User: How does a nanobody hold a site where aromatic and aliphatic side chains lie among charges of both signs? The target is a DUF3888 domain-containing protein from Bacillales.

Target sequence: MLKRMLITVSMLSLLFSHAVYAGSVHTPPDKPEQDSKELMYQDMLMLFLLPHMQQKIDEIYAPLLKSSPEIYPYFVDVQDVQRVNGFRGFHFLITLNVVPTVGPHIAVGEDRLTFDISPVNPHNVKLISWKHLKDPKKSDFPPNYQDLLKR

Starting nanobody: EVQLVESGGGLVQPGGSLRLSCAASGFSISNAYMSWVRQAPGKGLEWIGTIDRDGSPYYNPSLKSLVTISRDNSKNTLYLQMNSLRAEDTATYYCAARHFVEEGGDSIHNNYWGQGTTVTVSS

Here is the predicted structure of the unmutated complex.
Amino acid sequence: MLKRMLITVSMLSLLFSHAVYAGSVHTPPDKPEQDSKELMYQDMLMLFLLPHMQQKIDEIYAPLLKSSPEIYPYFVDVQDVQRVNGFRGFHFLITLNVVPTVGPHIAVGEDRLTFDISPVNPHNVKLISWKHLKDPKKSDFPPNYQDLLKR
Amino acid sequence: EVQLVESGGGLVQPGGSLRLSCAASGFSISNAYMSWVRQAPGKGLEWIGTIDRDGSPYYNPSLKSLVTISRDNSKNTLYLQMNSLRAEDTATYYCAARHFVEEGGDSIHNNYWGQGTTVTVSS
């Protein structure tokens, strides 16, 4: 149920964005035409989850890069959200695709993280699984940034 | 076979405006985060902005009032509009893509870079 609700909200946000974009050839791009409450809630959640994402990303990339990559909330994709305890249960699982970056937002990898959100966790958040999807490659970088790789 | 080709660079006077284009081939920009990045002479790369697959733009806060990123999915082309240009905007401007593909049941990305187009702001 919650997964369908989030998919529906995302599709509704996309429809609003596309409608505004399609209806204005010269609408100023630095002014969002539509900013749904659902997008705002997702953005705020990403900010609260950001330290937890960053902690794991630092661990994954320490052997791969000379400097720690950064996570920008707007580059995080929500893959799945579940409520696991039935109606109004305060136990959620959220799965995120995270694309860490270095320098001028150069993407250096991709990782899937699943957090358990529940009052039984310290600060309500616990990382319960992760999958490292992509290592940094030399082709990911322009020539003057390739020296960031340890390999 | 993937290509990003920037165009529209050249000499422009201070206070002028310029629109850069980036024609993509070998993939659909609707499946990618598309970015503009610049490099001034003797400087490192500076991120200008990124447009998400849904058309949502994100800008470097220091440049947000000066630039506008847009795209045309039907032409597979990314645009950068720059206004009120200053000498410090002299740089090589690069188009970059983060293209999402399916691999082994997962959605992962590949990075592509253009060769750049040079903008010189001089009076």

Expert: It must cover nonpolar surface without burying charges that lack a partner. The structures here are modeled, so read every effect on binding as a prediction rather than a measurement. Numbering is sequential along each chain, not by an antibody scheme. Substitutions are always in the binder, and each variant is compared with the template, the best design so far.

User: What do Y33->K in CDR1 and H109->Y in CDR3 do?

Expert: They are expected to make little difference, so the template stays. Y33 lies against target F75 and hydrogen-bonds to target D77, whereas lysine only grazes F75. Y109 covers more surface but gives up the histidine's hydrogen bonds to target E110 and K134. The binder shifts, and its R53 loses a salt bridge to target D77. Gains and losses may cancel.

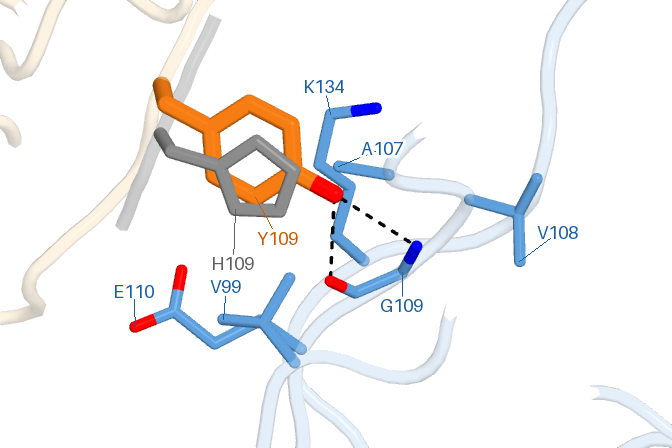
H109->Y is shown with the old side chain gray, the new one orange, and target residues including V99, E110 and K134 blue. Each close-up shows one of several predicted models, with close polar atoms joined by dashes; the discussion ignores those that don't recur across predictions.

User: And T50->L and D52->W in CDR2, with I108->H in CDR3?

Expert: This variant is expected to hurt binding. In the template, T50 meets target F75, D52 brushes target Y74, and I108 rests on target E110 and L133. The variant cannot be placed reliably, so crowding by the larger CDR2 side chains is only a guess.

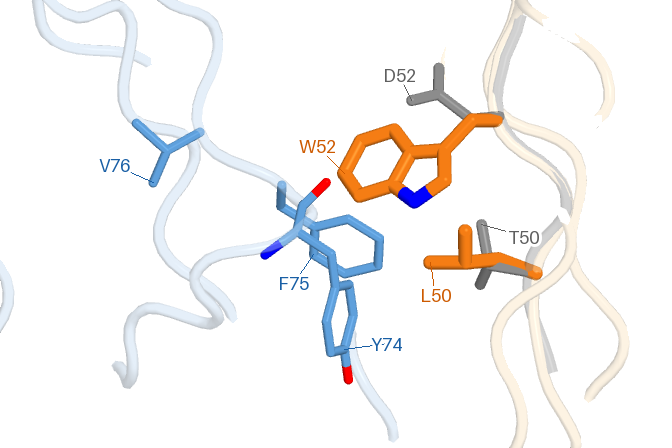
D52->W and T50->L are overlaid on the template near target Y74 and F75.

User: What about T50->Y with R98->V and N111->H in CDR3?

Expert: These are expected to hurt too. R98 spans target F75, V99 and A107, while N111 hydrogen-bonds to the target backbone at A107 and D140. No dependable structure shows which replacement is responsible.

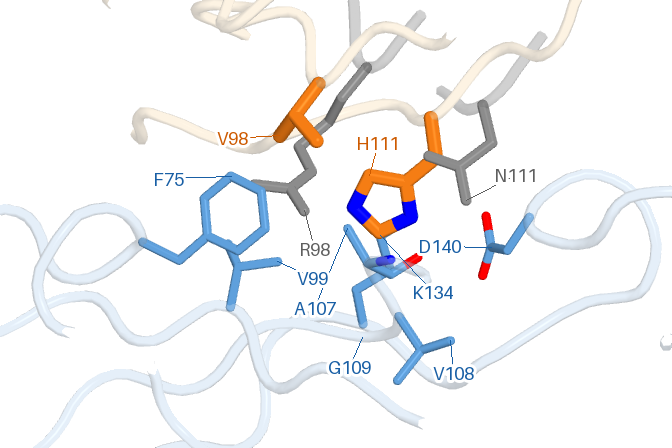
N111->H and R98->V appear with target F75, A107 and D140.

User: Y58->G in CDR2 and F100->H in CDR3?

Expert: Expect the pair to hurt. Y58 lies against target Y74, and F100 skims target D77 and E110. The new arrangement is uncertain, but glycine leaves no side chain to cover that tyrosine, and histidine makes position 100 more polar.

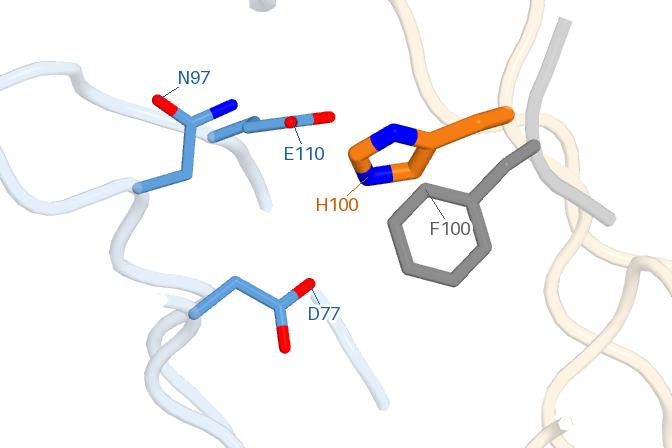
F100->H is overlaid on the template near target D77, N97 and E110.

User: How about T50->F and Y59->R, both in CDR2?

Expert: No real change is expected, and neither is kept. F50 reaches target Y74 as well as the F75 that threonine touches, so a ring can fit here. Position 59 makes no lasting contact either way.

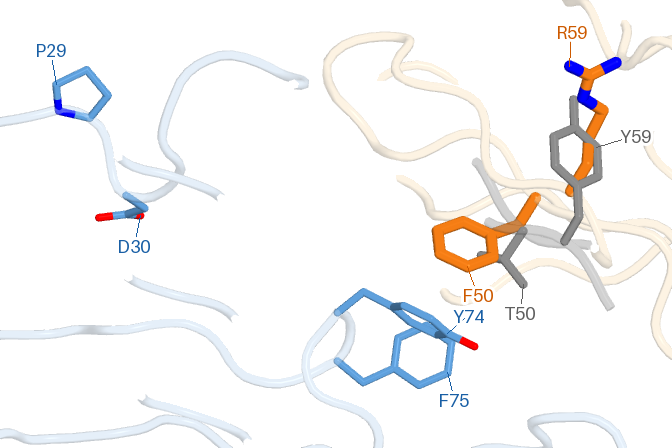
T50->F and Y59->R appear with target P29, D30, Y74 and F75.

User: What follows from Y58->M, R98->Y and N111->F?

Expert: Together they are expected to help, and this variant becomes the template. M58 still meets target Y74, and Y98 covers target F75 and A107 without arginine's charge. F111 trades hydrogen bonds for broad contact, including target V99, A107, K134 and D140. Better nonpolar coverage is plausible, but the binder also moves, and no single substitution can be credited.

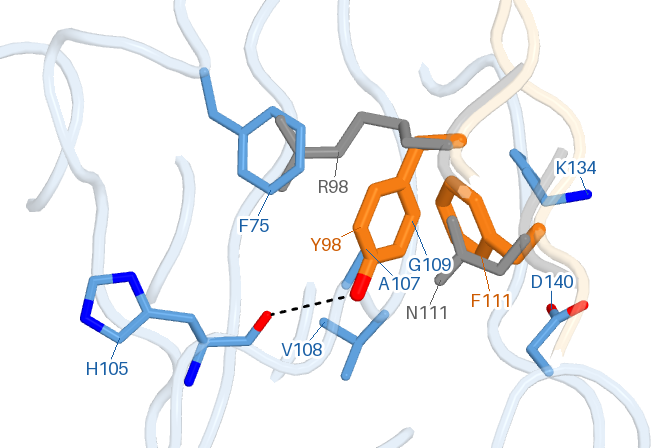
N111->F and R98->Y appear near target F75, A107 and D140, with the old binder overlaid on the new.

User: From there, R53->T, F100->T and F111->Y?

Expert: They are expected to hurt badly. Threonine cannot keep the salt bridge from CDR2's R53 to target D77, and the F100 ring, now against target P28, disappears. Tyrosine adds a hydroxyl to the broad contact at 111. Without a credible complex, these effects cannot be separated.

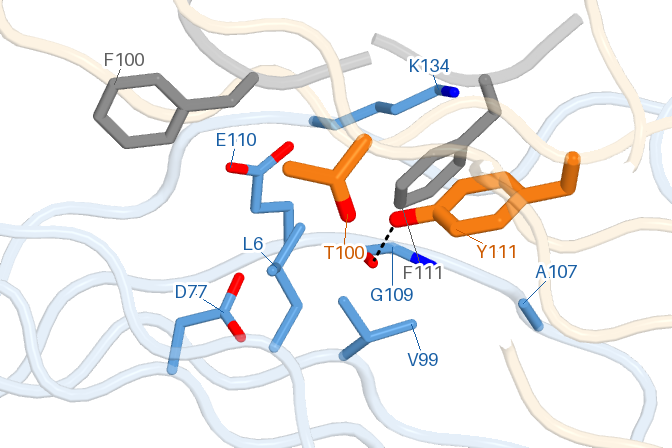
F111->Y and F100->T appear with target D77, V99, A107 and K134.

User: T50->W with D106->M in CDR3?

Expert: This pair is also expected to hurt greatly. D106 forms salt bridges with target R112 and K131, which neutral methionine cannot replace. Tryptophan may be too bulky where T50 meets target Y74, though the variant's placement is unresolved.

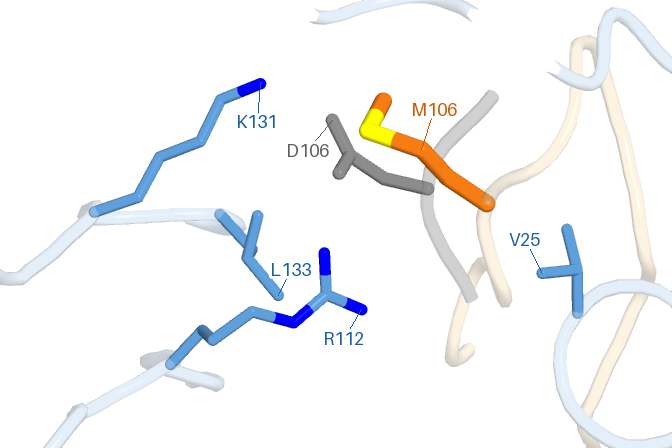
D106->M is overlaid on the template near target R112, K131 and L133.

User: What of P57->T, Y98->I, G104->D and F111->S?

Expert: The expected effect is about neutral, so the template stands. I98 keeps the contacts with target F75 and A107, while S111 retains only target D140. As the binder shifts, its F100 reaches target V99 and its H109 reaches target A107, perhaps compensating. Positions 57 and 104 have no steady partner before or after.

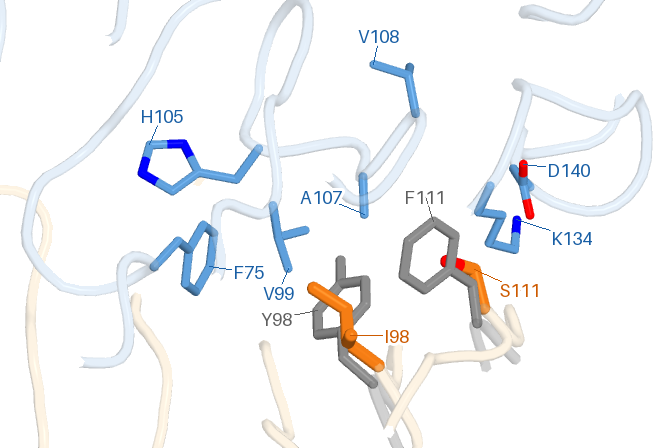
F111->S and Y98->I appear with target F75, A107 and D140.

User: And just Y98->I and F111->S?

Expert: Again, predicted binding hardly moves, and the template is unchanged. The smaller side chains make the same contacts as in the previous variant, and binder F100 again finds target V99. This suggests that P57->T and G104->D together add little.

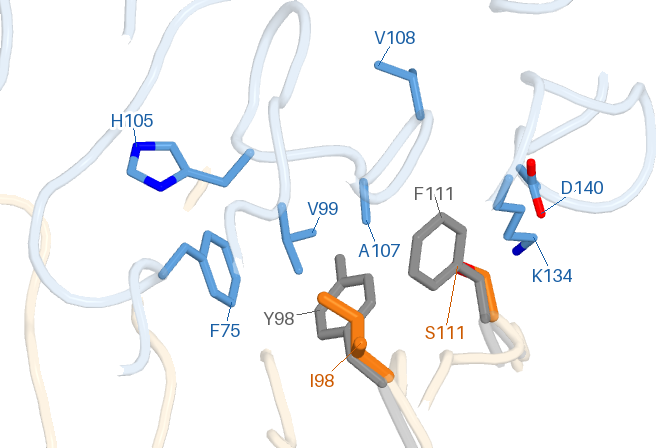
F111->S and Y98->I are shown among target F75, V99, A107 and D140.

User: R53->L, Y98->F, E102->L and D106->S?

Expert: Expect these to hurt severely. Binder R53 and D106 both lose the charges behind their salt bridges, a likely cause, although no reliable structure confirms it. Position 98, beside target F75 and A107, loses only a hydroxyl, and E102 has no regular contact to lose.

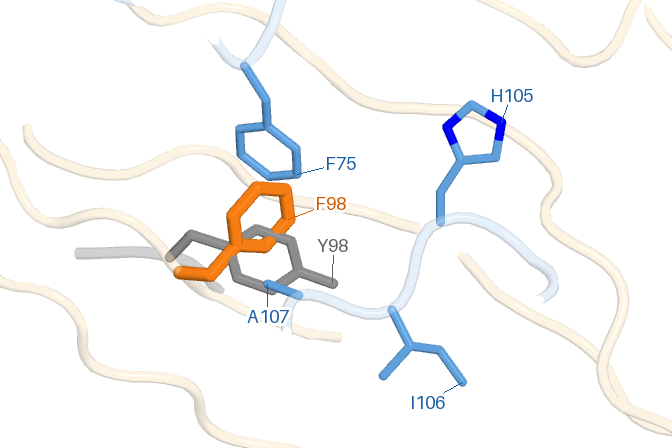
Y98->F is overlaid on the template near target F75, H105 and A107.

User: What happens with S56->R, D106->F and S107->R?

Expert: The set is expected to hurt a great deal. S56 grazes target Q34, and S107 has a backbone hydrogen bond with target N97. The variant finds no convincing fit. Removing the acid at 106 and adding arginine next door may make CDR3 repel target R112 and K131.

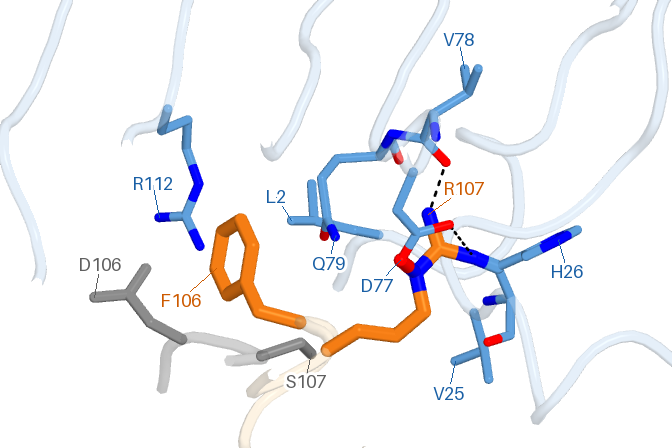
S107->R and D106->F appear with target V25, D77 and R112.

User: D52->W, M58->V, F100->Y and E102->L?

Expert: This combination is expected to hurt sharply. In the template, D52 lightly touches target K31, M58 meets target Y74, F100 meets target P28, and E102 has no steady partner. The new contacts are unknown and cannot explain the loss.

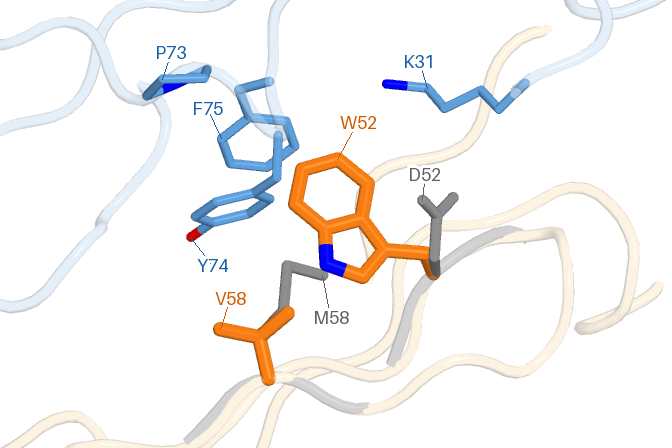
D52->W and M58->V are overlaid on the template near target K31, Y74 and F75.

User: What does F100->I do alone?

Expert: By itself, it is expected to hurt badly. F100 rests on target P28, and with isoleucine the binder has no well-defined placement. Both side chains are hydrophobic, so shape probably matters: a flat ring may support the contact or the CDR3 conformation in a way that a branched chain cannot.

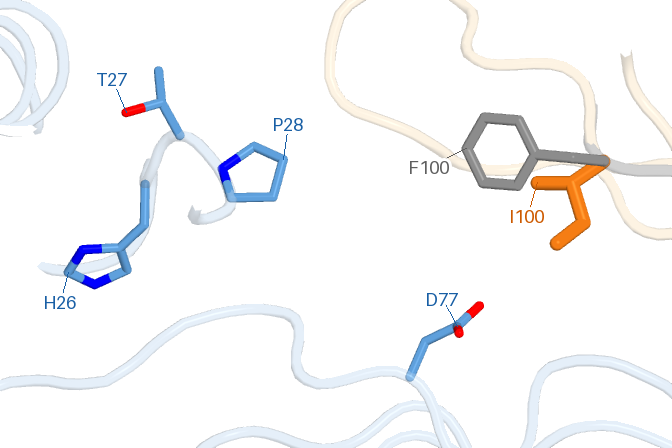
F100->I appears with target H26, T27, P28 and D77.

User: Y98->I, E102->S, G104->D and F111->T, all in CDR3?

Expert: These are expected to help, and all four enter the template. I98 holds target F75 and A107, T111 keeps only target D140, and a shift brings binder F100 onto target V99. Positions 102 and 104 still lack stable contacts. The similar variants with S111 are neutral, which points toward threonine or E102->S, but the contacts do not settle it.

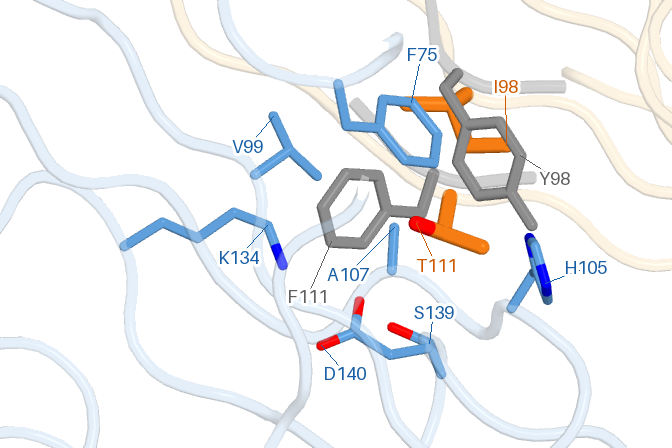
F111->T and Y98->I appear with target F75, A107 and D140.

User: How do T50->F and I108->L fare?

Expert: They are expected to hurt and are dropped. Position 50 touches target Y74 either way. L108 keeps target L133 but loses target E110, and binder D106 slips off L133. Since T50->F is tolerated in an earlier variant, leucine's different branching is the likelier cause, though the template differs.

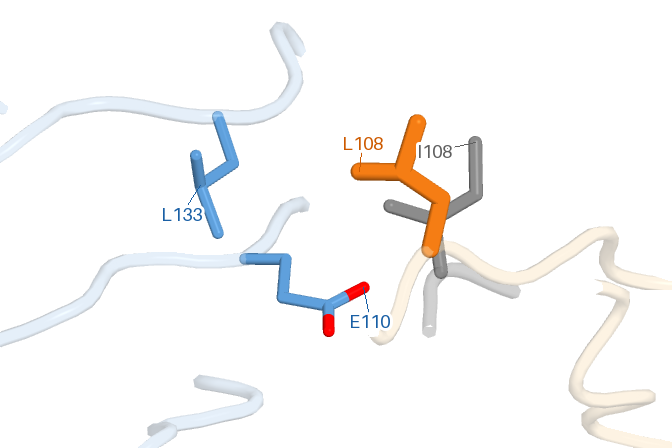
I108->L appears with target E110 and L133.

User: M58->Y and I98->Y?

Expert: Restoring both tyrosines is expected to help, giving a new template. Their partners persist: target Y74 for position 58, and target F75 and A107 for 98. The binder resettles, its framework W47 reaching target Y74 and its H109 hydrogen-bonding to target K134. The rings may seat it better, but their contributions are not separated.

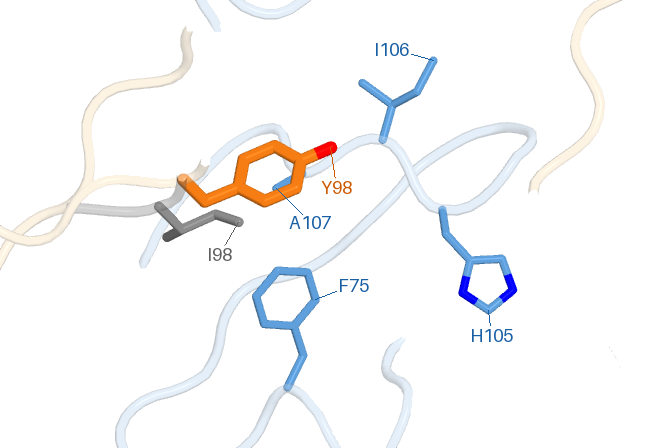
I98->Y appears with target F75, H105, I106 and A107.

User: And D52->I?

Expert: It is expected to help and is kept. Aspartate's salt bridge to target K31 goes, and isoleucine only brushes target Y74 and F75. Binder T50 moves from target Y74 to F75 and binder Y33 gains target V99, while binder W47 leaves Y74 and Y98 leaves F75. Perhaps a charge beside these aromatic rings costs more in lost hydration than its salt bridge repays.

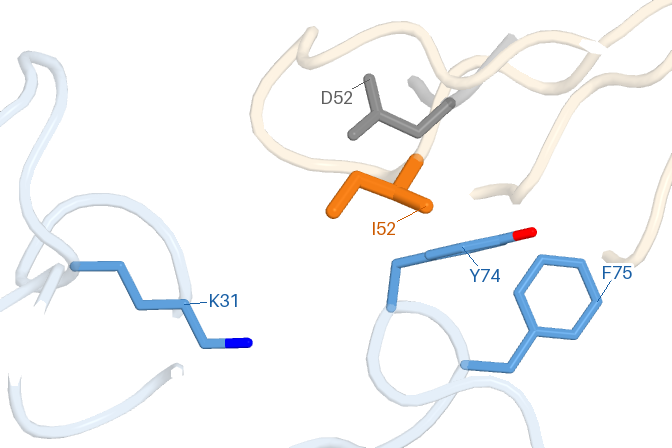
D52->I appears with target K31, Y74 and F75.

User: Which design comes out best overall?

Expert: That last variant, which is predicted to bind far better than the start. It differs by D52->I, R98->Y, E102->S, G104->D and N111->T.

Final sequence: EVQLVESGGGLVQPGGSLRLSCAASGFSISNAYMSWVRQAPGKGLEWIGTIIRDGSPYYNPSLKSLVTISRDNSKNTLYLQMNSLRAEDTATYYCAAYHFVSEDGDSIHNTYWGQGTTVTVSS

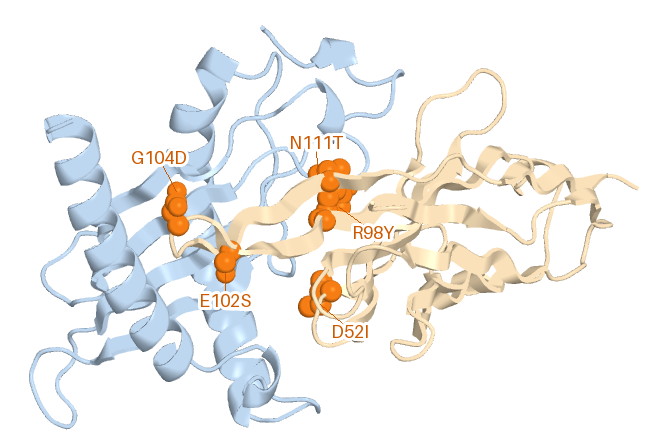
The whole complex shows the target in pale blue, the binder in pale orange, and side chains that differ from the start as orange spheres.

User: So what does this target want from a binder?

Expert: The predictions favor uncharged, largely aromatic cover for target Y74, F75, V99 and A107. Binder Y33, Y58, Y98 and F100 supply it, with T50 and a nonpolar I52 alongside. Single substitutions support phenylalanine over isoleucine at 100 and isoleucine over aspartate at 52; other preferences are inferred from combinations.

Around that patch, they favor matched polar groups: binder R53 against target D77, binder D106 against target R112 and K131, binder H109 bonding to target E110 and K134, and binder T111 bonding to target D140. Binder I108 covers target L133. Framework L45, W47 and W113, never varied here, lie against the target loops around P104 and P142.

The changes to avoid are removing the ring at 100 and, less certainly, neutralizing 53 or 106, replacing I108, or putting tryptophan at 52. Every variant containing one of these is expected to hurt binding.